The target is phosphoribosyl-ATP pyrophosphatase.

Target sequence: MTSSSTILQRLTQTIEARKSADPAHSYIAKLLSSNEDKVLKKIAEEAAETIMACKDNDREQIIYETADLWFHCLIMLARHDISPEAILSELERREGVSGIEEKLSRSQNQPEPTKAE

Starting nanobody, numbered sequentially along the chain: EVQLQESGGGLVQAGGSLRLSCAASGRTHHIIFVGWFRQAPGKEREFVAEIDWDDGSTYYADSVKGRFTISRDNAKNTVYLQMNSLKPEDTAVYYCAAVVNFGGVFDYWGQGTQVTVSS

Structure prediction before any mutation:
């Protein structure tokens, strides 16, 4: 049984395992152990490559560069001990689908708070 | 989607020097590492050296440290292996290889170039 959430789980497990691996033999280990600016620079670069792929209307390149961008974001998250599930939960919160938000849907549109200062 | 072409192999006397080149083409911005491997007849392929495509950091096998230098020319998409103080045991087919994947696997390989060191 394989799904998109399954690949995120496998990538997360791989990234965690590589926190102690030899950086000379693992790109993931290198990104986890180097100065964080290396990962942050890669995120910026992959975002730019994604933009260029879109401007070129190149479907295959859009998929490829977006996957590179997502991967480097997963590394960045791992360096801050944040799981991809935390990101998925935030997206779900913004969609408005949760058992808690069901009960609070009325208050989302009530601009009633009295300002202090 | 990356192609690699080695050149510069040949016959050289022990103590001599030789410089190998590895020209990369195709989607070279996807390259993470470029490395050199060698395989002597009847032996397993062994790691020689690698260079990070972006920051230029290098790693060497113990057997070649101090004798071999890997370097990169950013403008030419070419990686070099400068081999000094060559020994007969350095005789092998030398392969250039590239990593483009998250797992650090060398998936793209050149055809190899023969280096023969005579005594």
């Amino acid at each position: 049984m394989t799904s998109s959430s399954t690949i995120l789980q496998r990538l997360t497990q791989t990234i965690e395992a590589r926190k102690s691996a030899d950086p000379a033999h693992s790109y993931i280990a290198k990104l986890l152990s180097s100065n964080e600016d290396k990962v942050l620079k890669k995120i910026a670069e992959e975002a730019a490559e994604t933009i260029m792929a879109c401007k070129d209307n190149d479907r295959e390149q859009i998929i490829y560069e977006t996957a590179d961008l997502w991967f480097h974001c997963l590394i960045m998250l791992a360096r801050h001990d944040i799981s991809p599930e935390a990101i998925l939960s935030e997206l779900e919160r913004r969609e408005g689908v949760s058992g808690i938000e069901e009960k609070l849907s009325r208050s989302q549109n009530q601009p009633e708070p009295t300002k202090a200062e | 989607e990356v192609q690699l072409q080695e050149s510069g192999g040949g016959l050289v006397q022990a103590g001599g020097s030789l410089r190998l080149s590895c020209a990369a083409s195709g989607r070279t911005h996807h390259i993470i590492f470029v490395g050199w491997f060698r395989q002597a007849p009847g032996k397993e392929r062994e790691f020689v050296a690698e260079i990070d495509w972006d920051d230029g950091s290098t790693y060497y096998a113990d057997s070649v440290k101090g004798r071999f230098t890997i370097s990169r020319d950013n403008a030419k998409n070419t990686v070099y292996l400068q081999m000094n103080s060559l020994k007969p045991e350095d005789t092998a087919v030398y392969y250039c290889a590239a990593v483009v994947n998250f797992g650090g696997v060398f998936d793209y390989w050149g055809q190899g170039t023969q280096v023969t060191v005579s005594s």

Nothing here is measured: the structures and outcomes all come from computational prediction.

## Design 1

H30R plus I32Y vs. the starting nanobody, on predicted binding: advantage to the variant. The start has no reliable pose, whereas the variant docks with both new CDR1 side chains engaged. Binder R30 lies against target Y64 and forms a salt bridge with E65. Binder Y32 packs against target Y27 and H72 and hydrogen-bonds to D68. Either swap or both may be responsible, and this design becomes the incumbent.

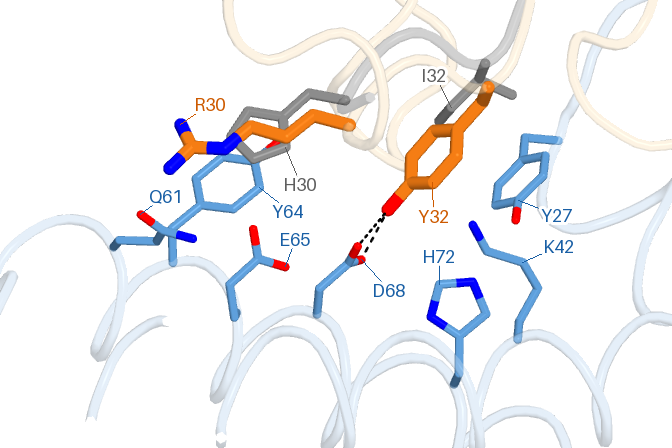
H30R and I32Y near target Y27, Y64, E65, D68 and H72, with old side chains gray, new ones orange and target residues blue. The close-ups each come from a single predicted structure, whose polar contacts are dashed; only those that persist from model to model count as bonds in the text.

## Design 2

Consider G56D with F102Q, which the model expects to worsen binding. In the incumbent, binder G56 in CDR2 makes no lasting contact, while F102 in CDR3 rests on target L11 and F71. The variant cannot be placed with confidence. Polar glutamine probably suits that greasy patch poorly, though the two effects are not separated.

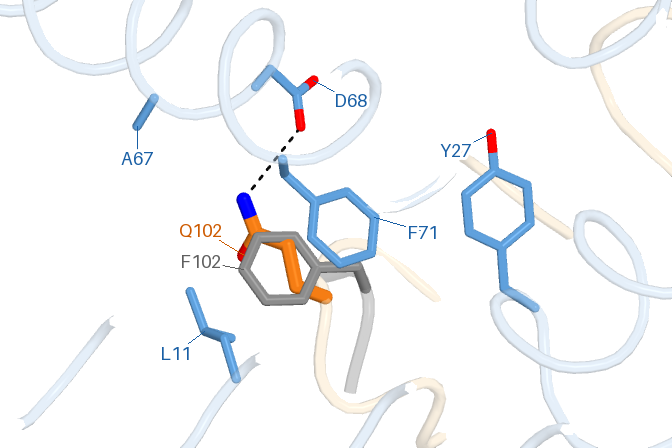
F102Q beside target L11, Y27 and F71.

## Design 3

It seems from the prediction that D52T and F102L, placed in the incumbent, are strongly unfavorable to binding. Binder D52 in CDR2 forms salt bridges with target K30 and K38, which neutral threonine cannot do. Leucine keeps binder position 102 hydrophobic but offers target F71 no ring. Either loss could explain why no dependable pose remains.

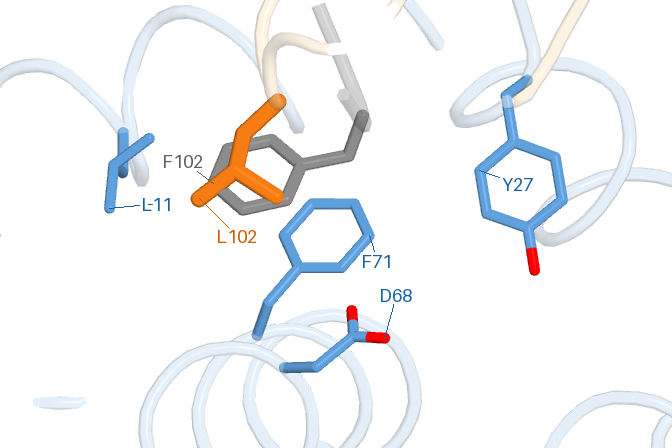
F102L beside target L11 and F71.

## Design 4

Against the incumbent, Y32F with Y59R likely loses on predicted binding. Phenylalanine lacks the hydroxyl that binder Y32 offers target D68. Binder Y59 in CDR2 packs on target A24 and hydrogen-bonds to K30, so arginine would put a positive charge near a lysine. The pose becomes uncertain, and both changes are plausible causes.

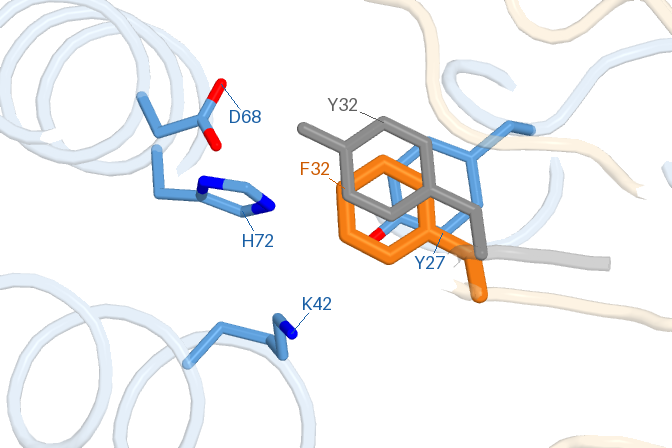
Y32F among target Y27, D68 and H72.

## Design 5

Y32F plus F102L vs. the incumbent, on modelled binding: advantage to the incumbent. The variant has no convincing pose. Both swaps are conservative, but one removes a hydrogen-bond donor for target D68 and the other a ring against L11 and F71. Hydrophobicity alone appears insufficient at one or both positions.

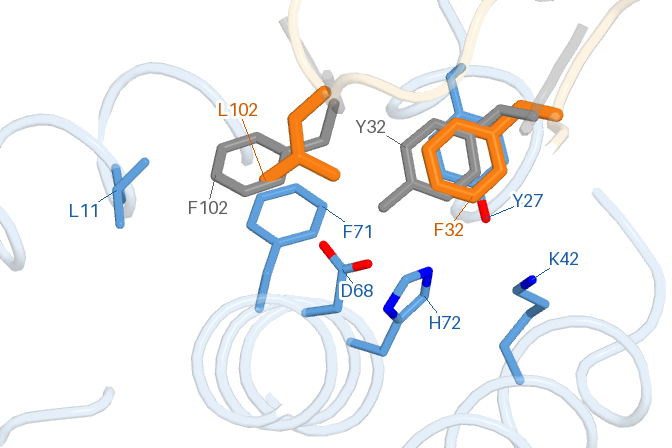
Y32F and F102L with target L11, Y27, D68, F71 and H72.

## Design 6

Consider H29R with Y32I, a pair predicted to worsen binding. Binder H29 in CDR1 touches target E49 and hydrogen-bonds to E65. Arginine suits those acids in charge, but may be too long for the space. Isoleucine restores the starting residue at binder position 32, giving up both ring and hydroxyl. The model finds no settled pose, even with binder R30 retained.

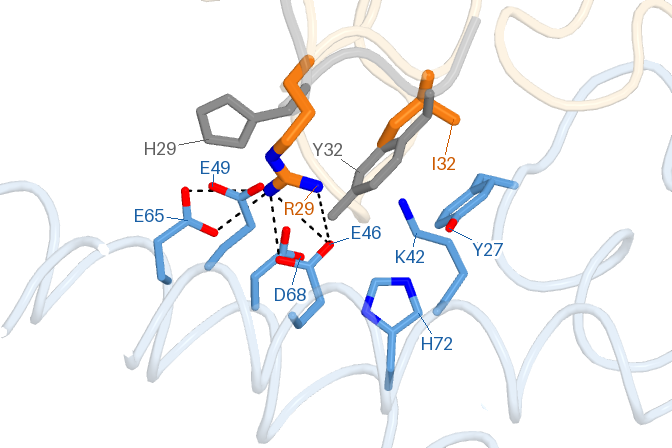
H29R and Y32I near target Y27, E49, E65, D68 and H72.

## Design 7

It seems that Y32W and Y59F, placed in the incumbent, are unfavorable to computed binding. Both positions stay aromatic, yet the docking is no longer reliable. Tryptophan is bulkier than binder Y32 and may be unable to aim its donor at target D68. Phenylalanine cannot reproduce the hydrogen bond from binder Y59 to target K30.

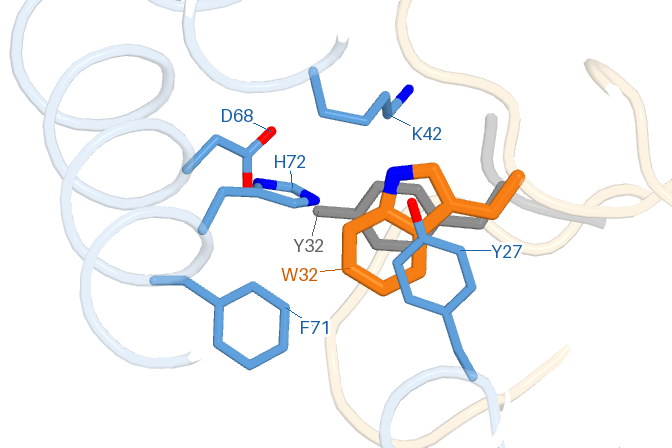
Y32W among target Y27, D68 and H72.

## Design 8

Against the incumbent, Y32F with D55E likely loses on predicted binding, and by a wide margin. Binder D55 in CDR2 pairs with target K30 and K38, and glutamate keeps that charge on a longer arm. With no trustworthy pose, contacts cannot explain the size of the drop. Y32F again removes the hydroxyl facing target D68, and the added length may fit the loop poorly.

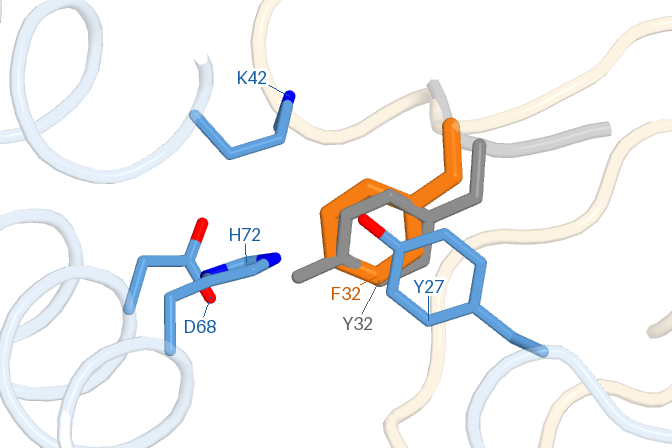
Y32F facing target D68, with Y27 and H72 nearby.

## Design 9

G56D plus G104D vs. the incumbent, on predicted binding: advantage to the variant. Neither glycine holds a steady contact, and binder D56 makes none either. Binder D104 in CDR3, however, nestles against target R18 and S26, forming a salt bridge with the first and a hydrogen bond with the second. That makes it the likelier contributor, although it is not tested alone.

Elsewhere, binder R30 and E50 gain hydrogen bonds to target Q61 and H25, respectively, and binder F33 meets target S26. Binder D54 loses its salt bridge to target K42, and the binder V100 backbone its bond to target Y64. Both swaps carry forward.

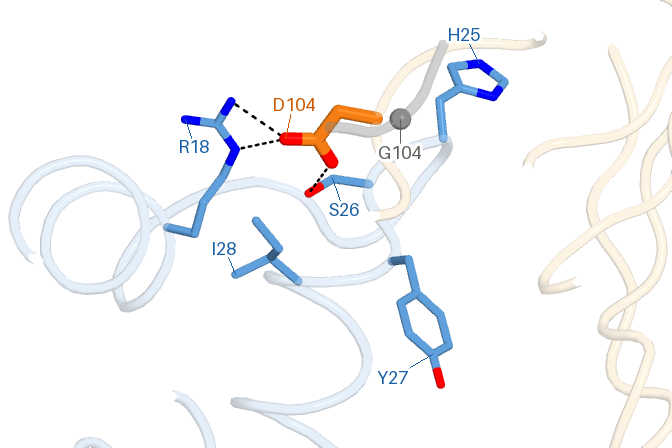
G104D beside target R18, H25, S26 and Y27.

## Design 10

Consider F33Y with F102Q, which the model expects to worsen binding greatly. A pose survives. In CDR1, binder Y33 keeps the packing of F33 on target Y27 and K30 but loses S26. Binder Q102 still touches target F71, presumably a poor substitute for ring-on-ring packing.

Binder F47 and E50 lose their packing and hydrogen bond with target H25. The salt bridge to target K30 passes from binder D52 to E50, and binder N101 reaches target Y64. The incumbent stays.

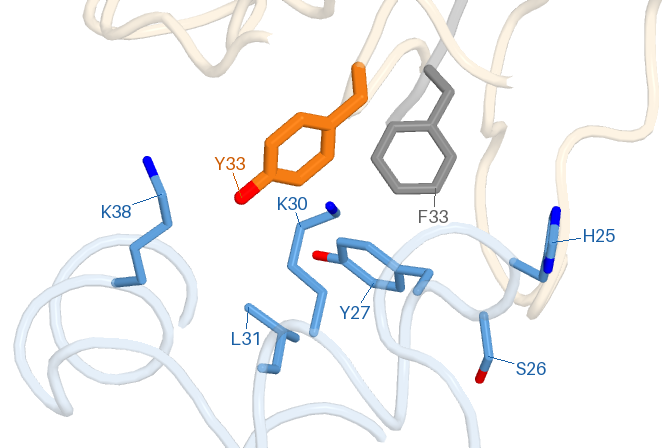
F33Y near target H25, S26, Y27 and K30.

## Design 11

It seems that F33Y and D55P, placed in the incumbent, are strongly favorable to predicted binding. Binder Y33 now hydrogen-bonds to the backbone of target H25 and packs on H25, Y27 and K30. Binder P55 has no steady contact, so the salt bridges from D55 to target K30 and K38 appear dispensable. Proline may instead stiffen CDR2.

Binder E50 gains a salt bridge to target K30, while binder Y32 and Y59 add packing on target D68 and P23, respectively. Binder S57, Y59 and G103 lose contacts with target K30, H25 and Y27, in that order. F33Y also appears in design 10, so its partner swap evidently matters. This is the new incumbent.

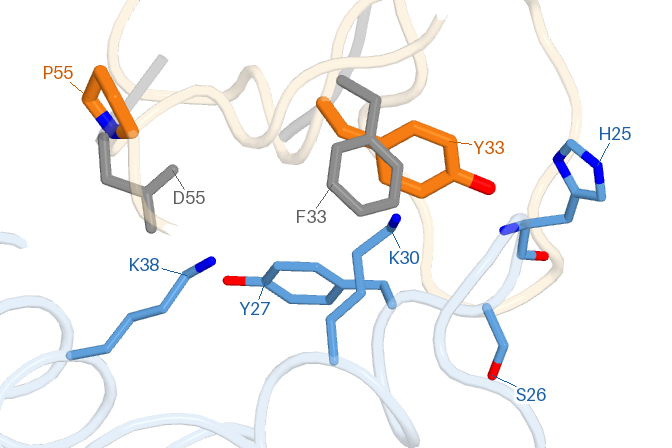
F33Y and D55P with target H25, Y27, K30 and K38.

## Design 12

Against the incumbent, R30E with D52N likely loses heavily on modelled binding. Binder R30 engages target Q61, Y64 and E65, and glutamate would set like charges together at E65. Asparagine keeps the shape of binder D52 but not the charge that pairs with target K30 and K38. The pose is no longer reliable, plausibly for electrostatic reasons.

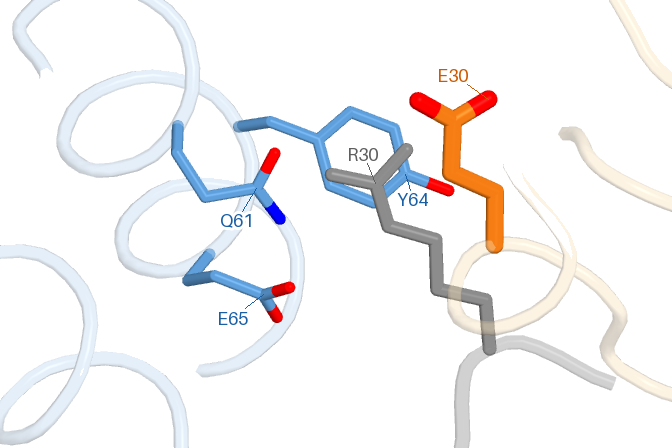
R30E beside target Q61, Y64 and E65.

## Design 13

Y33K plus D56N vs. the incumbent, on computed binding: a large advantage to the incumbent. Lysine replaces the binder ring lying on target H25, Y27 and K30, and may be repelled by K30. Binder D56, which in the incumbent touches target K38, loses its complementary charge. No credible pose emerges.

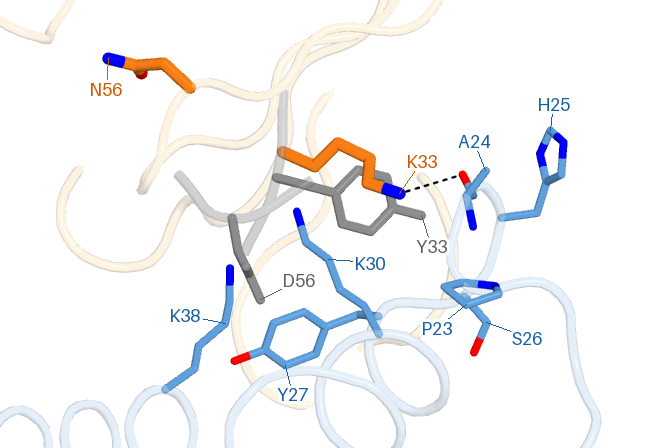
Y33K and D56N near target H25, Y27, K30 and K38.

## Design 14

Consider Y33D with D104N, a pair predicted to worsen binding sharply. Aspartate matches target K30 in charge, but is probably too short to replace the packing and hydrogen bond of binder Y33. Binder D104 contacts target H25, S26 and the Y27 backbone, and its salt bridge to R18 is beyond neutral asparagine. The model cannot place this variant firmly.

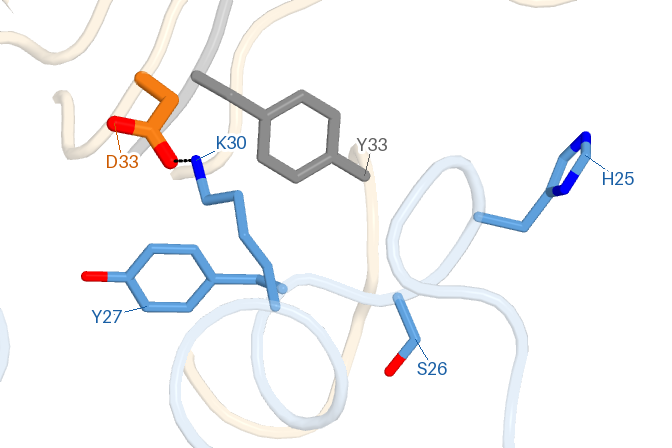
Y33D among target H25, S26, Y27 and K30.

## Design 15

It seems from the model that Y32L and Y59R, placed in the incumbent, are very unfavorable to binding. Leucine lacks the ring and hydroxyl that binder Y32 presents to target Y27, D68 and H72. Flexible, charged arginine is probably a poor replacement for binder Y59 against target P23 and A24. The docking is again uncertain.

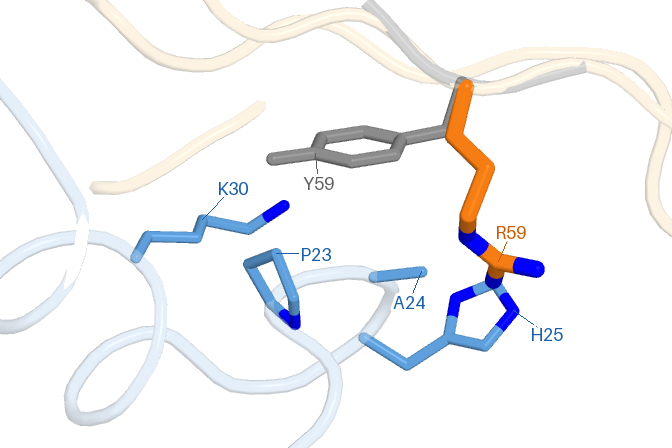
Y59R overlaid on the incumbent's pose, near target P23, A24, H25 and K30.

## Design 16

Against the incumbent, Y33H with D52E likely loses by a wide margin on predicted binding. Histidine is smaller than binder Y33 and may fall short of the target H25 backbone. Glutamate keeps the charge of binder D52 but may overshoot its place by target K30 and K38. Without a reliable pose, neither explanation can be singled out.

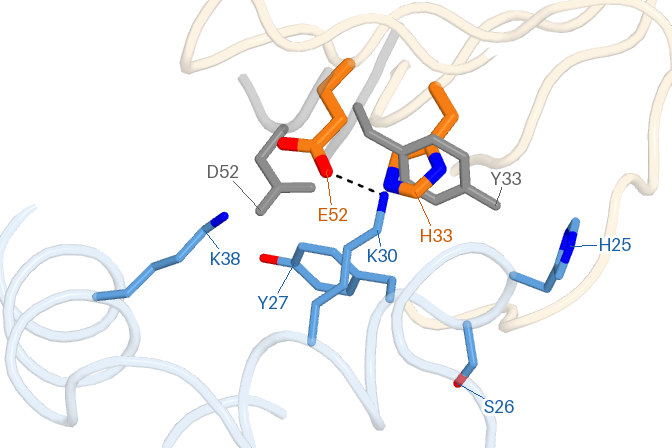
Y33H and D52E with target H25, Y27, K30 and K38.

## What the predictions favor

Design 11 is the best overall, with a confidently modelled interface and far better predicted binding than the start. It carries H30R, I32Y, F33Y, D55P, G56D and G104D.

Final sequence: EVQLQESGGGLVQAGGSLRLSCAASGRTHRIYYVGWFRQAPGKEREFVAEIDWDPDSTYYADSVKGRFTISRDNAKNTVYLQMNSLKPEDTAVYYCAAVVNFGDVFDYWGQGTQVTVSS

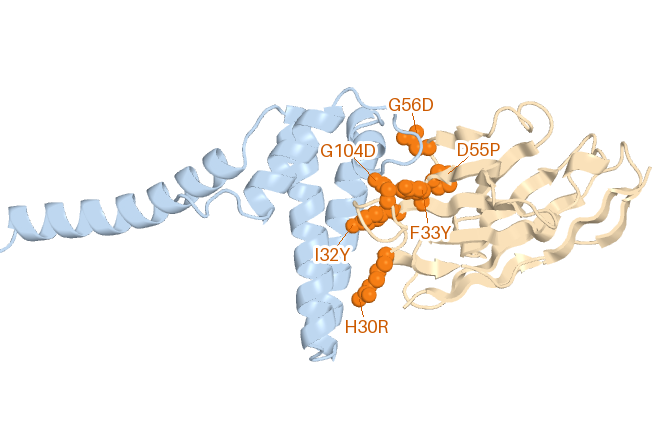
The final complex, with the target pale blue, the binder pale orange and side chains that differ from the start as orange spheres.

Because swaps always come in pairs, preferences at single positions are inferences. The predictions favor aromatic binder residues at the center: Y32 on target Y27 and H72 with its hydroxyl on D68, Y33 reaching the target H25 backbone, and F102 on target L11, I28 and F71. Binder Y59 covers target P23 and A24, and framework F47 rests on target H25.

Around these, the model favors complementary charge. Binder R30 pairs with target E65, which binder H29 also hydrogen-bonds. Binder acids meet the target's bases: E50 with K30, D52 with K30 and K38, D54 with K41, and D104 with R18. Binder position 55 accepts proline and needs no steady contact.

The predictions argue against replacing binder Y32, putting smaller or charged residues at 33, losing the ring at 102 or placing arginine at 59. They also discourage reversing the charge at 30 or neutralizing 52 or 104. Even a longer acid at 52 appears only in a design predicted to bind far worse, so reach may matter as well as charge.